Mutating a minibinder against an IS110-like transposase

The target is a transposase IS110-like N-terminal domain-containing protein from Bacillota.

Target sequence: MNYTQNQKISQITPSTLIVGIDVAKEKHVARFQDDRGLEFGKRLIFENRIHGFQTLLDWVNHIQKENHKDHVIFGMEPTGHYWLNLAYFLKAKGYDVVLVNPMHVKKSKELDDNSPTKNDIKDARVIAQLMKDGRYSVPNLLEGVYAELREGVKLRDQLIKQLMIIEGRIENVIQRFFPEFFDVFGDWKGKAAFHTLRMIFKS

Starting binder sequence: SADEEIKEVLNDLEDAIDDIEETGINPIENLIAALQDSIERLLAILDEIADSDDSGVQLLTIISIVTLQNFLDLLQS

Predicted starting complex, target first:
């Protein structure tokens, strides 16, 4: 899909329920707003597994009925890999899912006047605000990360292979010159992805 | 051609790794520098395509940054 920012803003109507989701490894936080930024209910904390996802949809359906919302759009930050299970679940159920650029989230938090709150609750509100401003992309999501890459232009065939080759060569340099490092390498991939997200947010 | 820009960054990183393997001079320091340069260039590409409709290139750019940053973080710990 190829939308201008004005077209993205126009997709948000008075009948739209905007769901901003701050993703994490174990639990996600959702905030529910209308097109004006009016929040419905409290934040929802739910587990990063099918039971939690169903709880989210039960809440969404309830809010939709009570507030006469006939359109729902979910937004999240594509940080790490923890968002993928939720994003694919929502797409499989037929919902609109959009991605918010991590750099825009960081900049929006910096505009908040000296708020000391750095918890997931505030991040979900920021994500929902960016969605209302049309500052999102519409991913072509399918099953898994590699399924998404396979449907990209020819990028997956050439760039994925190149990235895998580079990964192996980096590992070979480390093993040749810093071999004790691999004692923990396989155990640290999940943790290293988390550290990587923190570095992106700092810059 | 954002896909060509990403490929160029990865090709340059491969060339830097070739030089490190061939010379063996300050291999960890030079690997850190090469990773930092590649990540900065990928972040610039991500900013250029932030509003594009090509979600596949955006996702690949993000995955590339995360992959390379993992190594950088571990090397600097």
């Amino acid at each position: 899909m190829n939308y201008t920012q004005n077209q993205k803003i126009s997709q948000i109507t008075p009948s739209t329920l905007i769901v901003g989701i701050d993703v994490a490894k174990e639990k996600h936080v959702a905030r529910f707003q209308d097109d004006r930024g009016l929040e419905f209910g409290k934040r929802l904390i739910f587990e990063n597994r099918i039971h939690g996802f169903q709880t989210l949809l039960d809440w969404v359906n309830h809010i939709q009925k009570e507030n006469h919302k006939d359109h729902v759009i979910f937004g999240m930050e594509p940080t790490g890999h923890y968002w993928l299970n939720l994003a694919y679940f929502l797409k499989a159920k037929g919902y609109d899912v959009v991605l918010v650029n991590p750099m825009h989230v960081k900049k929006s938090k910096e505009l908040d006047d000296n708020s000391p709150t750095k918890n997931d609750i505030k991040d979900a509100r920021v994500i929902a605000q960016l969605m209302k401003d049309g500052r999102y992309s519409v991913p072509n999501l399918l099953e898994g990360v590699y399924a998404e890459l396979r449907e990209g232009v020819k990028l997956r065939d050439q760039l994925i292979k190149q990235l895998m080759i580079i990964e192996g060569r980096i590992e070979n340099v480390i093993q040749r010159f810093f071999p004790e490092f691999f004692d923990v390498f396989g155990d640290w991939k999940g943790k290293a992805a988390f550290h990587t997200l923190r570095m992106i947010f700092k810059s | 051609s954002a896909d060509e820009e990403i490929k160029e960054v990865l090709n340059d990183l491969e060339d830097a790794i070739d030089d490190i393997e061939e010379t063996g001079i300050n291999p960890i320091e030079n690997l850190i520098a090469a990773l930092q340069d590649s990540i900065e260039r990928l972040l610039a590409i991500l900013d250029e395509i932030a509003d594009s409709d090509d979600s596949g290139v955006q996702l690949l750019t993000i995955i590339s940054i995360v992959t390379l940053q993992n190594f950088l973080d571990l090397l600097q710990s």

Every structure and outcome here comes from computational prediction, with nothing measured at the bench.

1. Under binder mutations E21->W, L60->F and I65->S, the interface is predicted to become weaker. In the starting binder, our first working design, E21 forms a salt bridge with target R169, while L60 and I65 rest against target L159 and I200. The variant has no reliable placement, so lost charge pairing and lost hydrophobic contact are only possible causes.

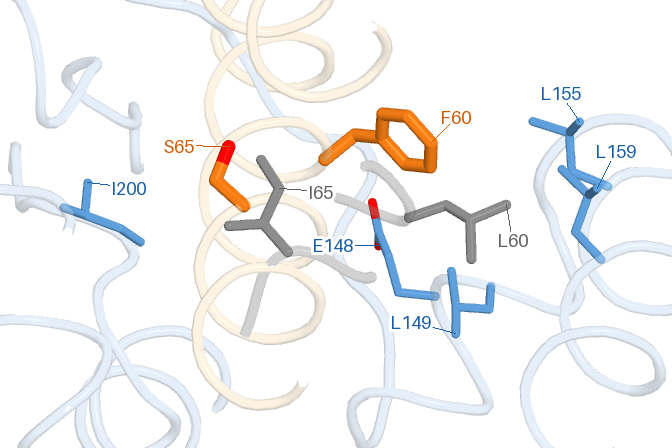
L60->F and I65->S are overlaid on the earlier pose, with old side chains gray, new ones orange and target residues, including L159 and I200, blue. These views use one predicted model apiece and draw its polar contacts as dashes; a bond that most other predictions lack is treated as absent in the text.

2. Adding L10->S, D18->E and L31->Q should make predicted binding weaker. Binder L10 lies against target Q162 and I166, D18 pairs with target R169, and L31 meets target I170 and V173. The acidic charge survives, so shrinking one leucine and making the other polar may matter more, though the new contacts are uncertain.

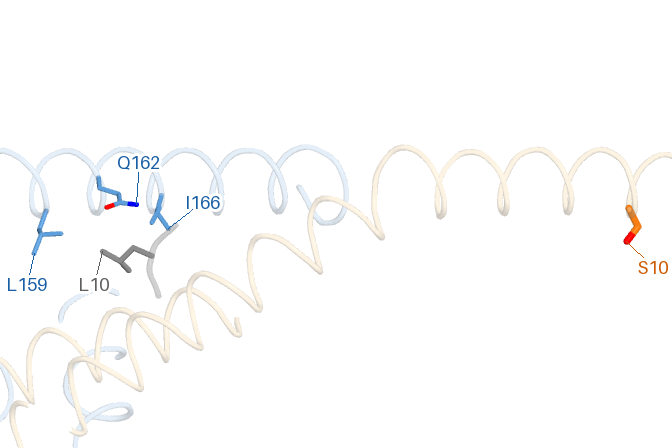
L10->S appears on the earlier pose beside target L159, Q162 and I166.

3. As a variant of the working design, E21->N with S55->T is a weaker predicted binder. No dependable complex emerges. Binder S55 has no consistent target partner, but neutral asparagine cannot replace E21's salt bridge to target R169, which may contribute.

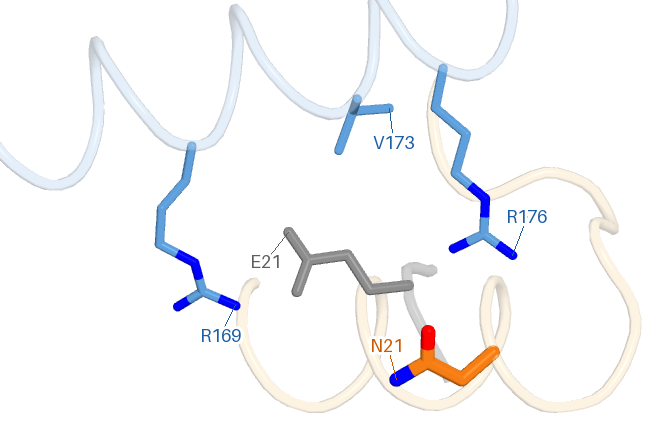
E21->N is set on the earlier pose near target R169, V173 and R176.

4. With D53->M, modelled binding deteriorates versus the working design. Binder D53 sits in a loop with no lasting target contact, and the variant's placement is uncertain, so the contacts do not explain the loss.

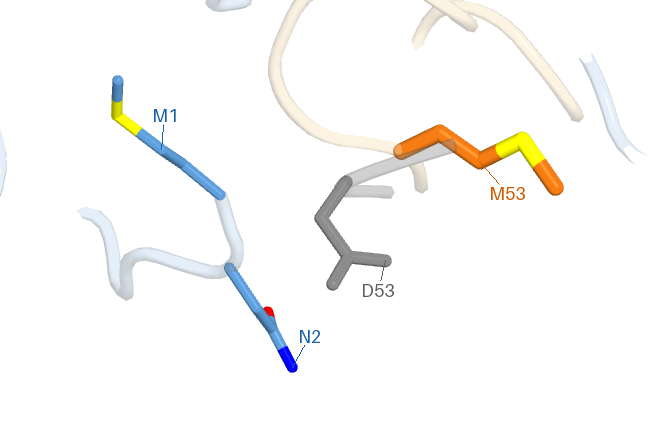
D53->M is drawn on the earlier pose with target M1 and N2.

5. Once L10->Q and I62->V are made, the binder is expected to grip the target more tightly. In the first helix, Q10 keeps leucine's contacts with target Q162 and I166, and its amide adds a hydrogen bond to the backbone of target L159. In the third, V62 meets target Y88, whereas I62 has no regular partner. The binder also shifts: E14 gains a salt bridge to target R169, and N11 loses its hydrogen bond to target Q162. Either mutation could be responsible, and both enter the working design.

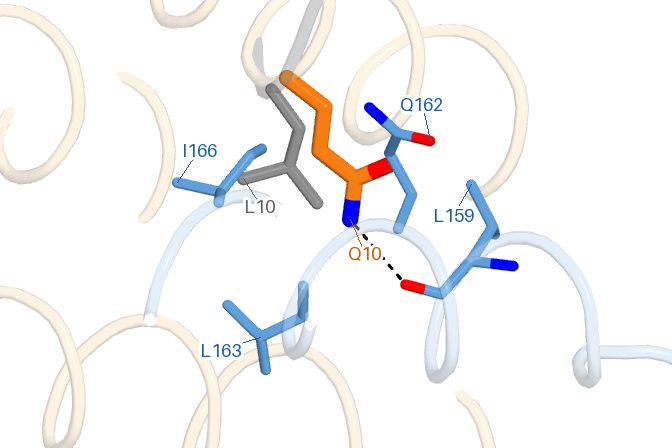
L10->Q is shown by target L159, Q162 and I166, with the old binder superimposed on the new pose.

6. Introduced into the binder, L46->Y improves predicted affinity. Leucine at this second-helix position makes no consistent target contact, but the larger tyrosine reaches target R49 and I50. Binder L43 and V62 also settle against target I50, and S55 against target H81. These gains plausibly outweigh V62 leaving target Y88 and D3 leaving target L159. The working design takes on Y46.

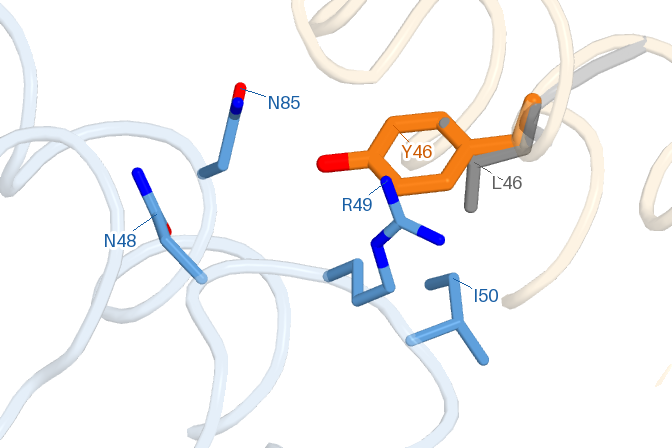
L46->Y is shown near target R49, I50 and N85, with the old binder on the new pose.

7. Under E14->L, L60->Y and L74->I, the computed interface becomes far weaker, with no trustworthy binding arrangement. Leucine cannot reproduce E14's hydrogen bond to target Q162 or its salt bridge to target R169. The other mutations may disturb the fit of L60 against target R156, L159 and I160, and of L74 against target F181, W188 and F194.

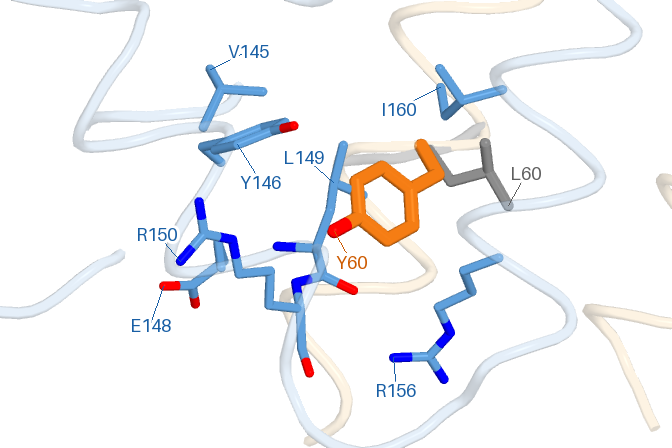
L60->Y is overlaid on the earlier pose among target L149, R156 and I160.

8. Adding I63->M and F71->H should make modelled binding much weaker. Binder I63 contacts target Y88, I160 and F201, while F71 nestles among target E167, I170, E171, I174 and F194. Polar histidine may suit that partly hydrophobic pocket poorly, but the variant cannot be placed reliably and methionine may share the blame.

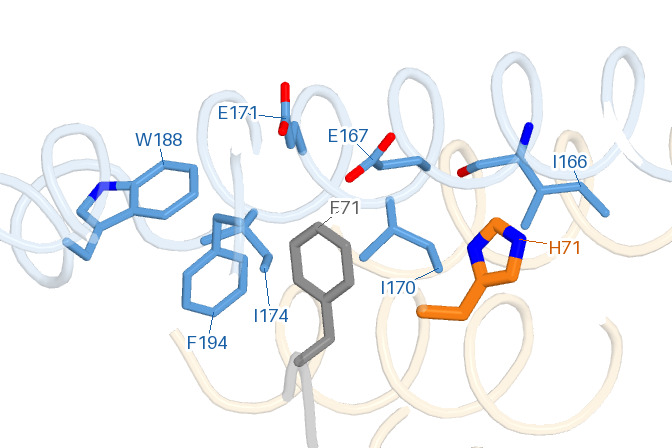
F71->H appears on the earlier pose with target I170, I174 and F194.

9. The variant carrying V66->Y, L74->W and S77->R is predicted to be a far weaker binder. Binder V66 sits against target F89, A92 and K93, L74 lies among the target's aromatic rings, and S77 only grazes target F185. Each replacement is larger, suggesting crowding, although there is no dependable structure to show it.

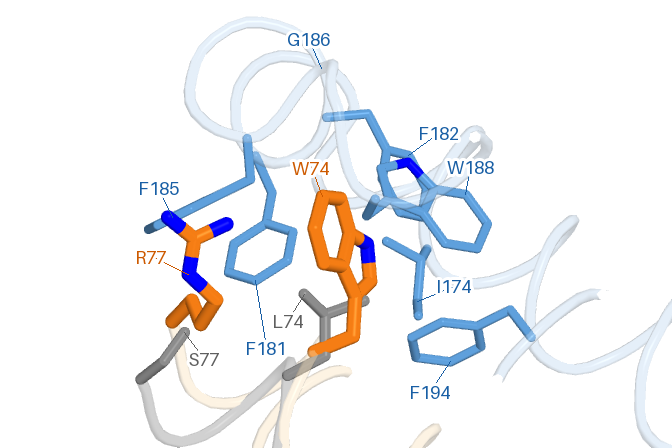
L74->W and S77->R are set on the earlier pose near target F181, F185 and W188.

10. With K7->V, D18->W and L31->V, predicted binding deteriorates sharply, leaving the new contacts unknown. Tryptophan cannot keep D18's salt bridge to target R169. The short valines may also fail to reach target L159 and I170, the partners of binder K7 and L31, and valine generally suits helices less well.

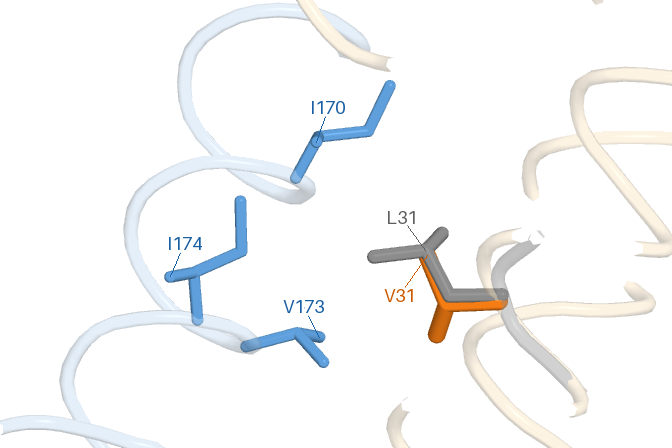
L31->V is drawn on the earlier pose beside target I170, V173 and I174.

11. Once D3->L and F71->V are made, the binder is expected to grip far more loosely. Binder L3 touches target L155 and L159 but forfeits aspartate's salt bridge to target R156. Small V71 meets only target F185, giving up the ring's broad contact around target I170 and I174. Binder E14 also loses its pairing with target R169, so several losses may add up.

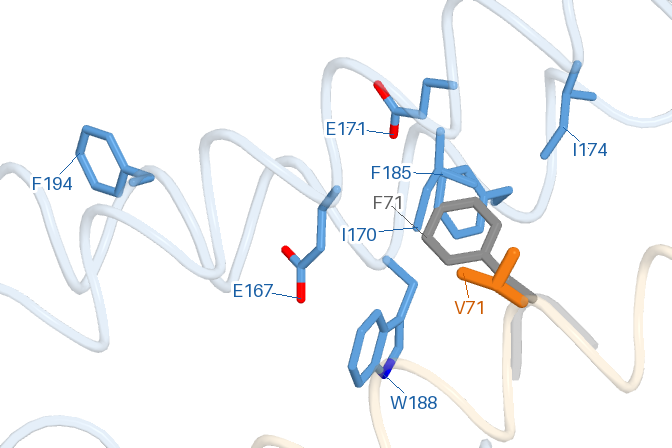
F71->V is shown with target I170, I174, F185 and their neighbours.

12. Introduced together, Y46->E, V62->L and L68->F improve computed affinity. Binder E46 keeps contact with target R49 and I50 and adds a hydrogen bond to the latter's backbone. The longer L62 retains target I50 and N85 while reaching target F53. Where L68 only brushes target L163 and I170, F68 presses against both and against target I166. Fuller packing and the hydrogen bond may each help, despite binder D51 approaching the like-charged target E26. All three mutations join the working design.

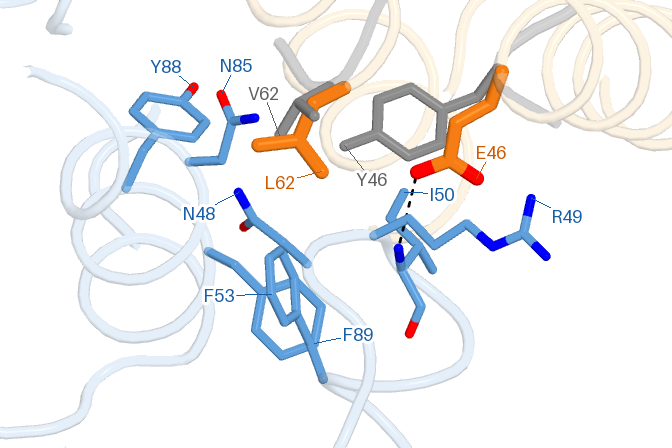
V62->L and Y46->E are shown with target R49, I50, F53 and N85.

13. Under I28->M, the interface is predicted to become weaker. Binder M28 keeps isoleucine's contact with target F178 and adds target F181. Elsewhere, E46 gains a salt bridge to target R49, while V66 loses target Y88. These contacts do not clearly account for the decline.

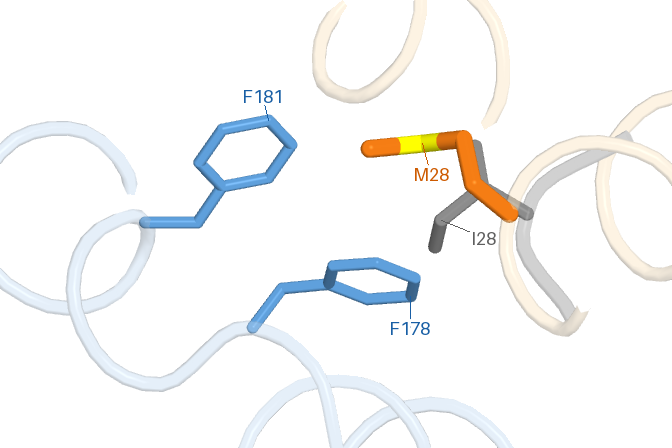
I28->M is shown beside target F178 and F181.

14. Adding K7->F and F71->L should make predicted binding weaker. Binder F7 keeps target L159 and adds target L155 and Q158. However, L71 holds only target I170, where phenylalanine also spans target E167, E171, I174 and W188. That thinner packing may explain the result, along with binder D3 losing its salt bridge to target R156.

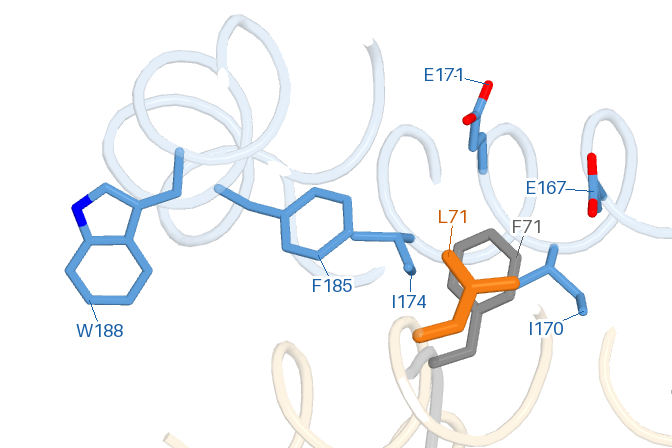
F71->L is shown among target E167, I170, I174 and W188.

15. As a variant of the working design, D53->Q with L62->N is a much weaker predicted binder, with no reliable placement. In the working design, D53 now pairs with target K25, and L62 lies against target I50, F53 and N85. Removing the charge and putting a polar amide on that largely hydrophobic patch could both be costly.

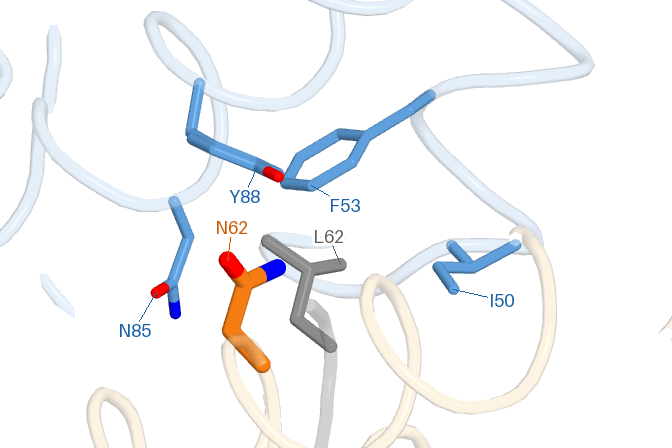
L62->N is overlaid on the earlier pose near target I50, F53, N85 and Y88.

16. With D3->L, A50->E and L75->F, modelled binding deteriorates greatly. Leucine cannot maintain D3's salt bridge to target R156, and phenylalanine may crowd L75's place against target I174 and F181. Binder A50 only skims target R49. The variant's arrangement is too uncertain to separate these effects.

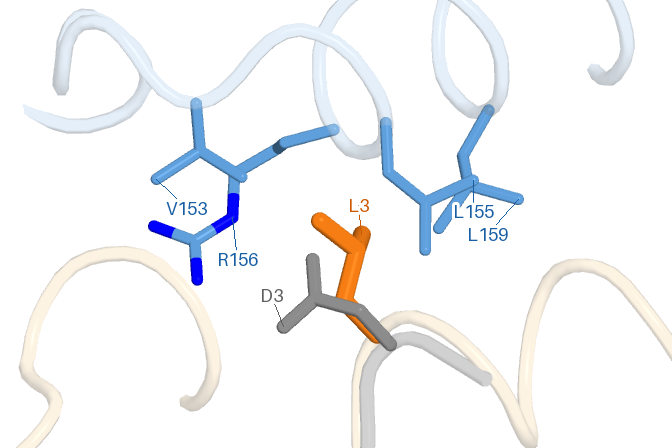
D3->L appears on the earlier pose beside target L155, R156 and L159.

The best design is variant 12, predicted to bind far better than the start, in a confidently modelled complex. Its net mutations are L10->Q, L46->E, I62->L and L68->F.

Final binder sequence: SADEEIKEVQNDLEDAIDDIEETGINPIENLIAALQDSIERLLAIEDEIADSDDSGVQLLTLISIVTFQNFLDLLQS

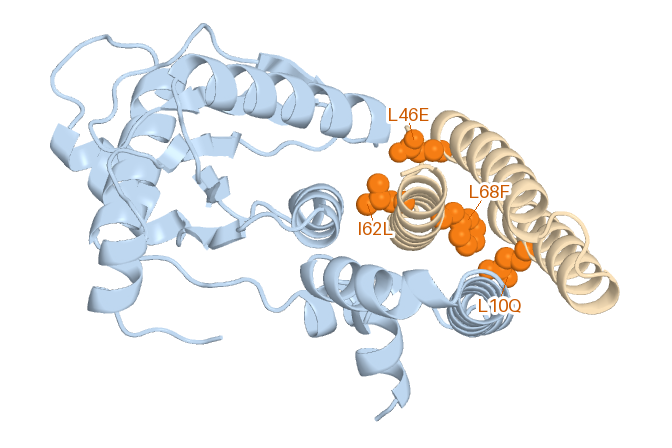
The final complex shows the target in pale blue and the binder in pale orange, with side chains that differ from the start as orange spheres.

For this target, the predictions favor well-fitted hydrophobic side chains bordered by polar partners. Binder F68 and F71 lay aromatic rings along the target helix running through L163, I166, I170 and I174, supported by binder leucines at 31, 74 and 75. At the patch around target I50, the favored combination is leucine at binder position 62 and a side chain at 46 that reaches the target, as tyrosine and glutamate both do. Glutamine at binder position 10 combines packing with a hydrogen bond to the target backbone. Acidic residues suit the target's positive charges: binder E14, D18 and E21 pair with target R169, D3 with target R156, and D53 with target K25.

The predictions argue against removing those acids, replacing binder F71 with something smaller or more polar, making position 62 polar, or adding bulk at 60, 66, 74 and 75. Most of these cautions rest on combined mutations, so individual blame is uncertain. Only D53->M and I28->M are shown to lower predicted binding on their own, and the second is a reminder that touching more of the target need not make a better design.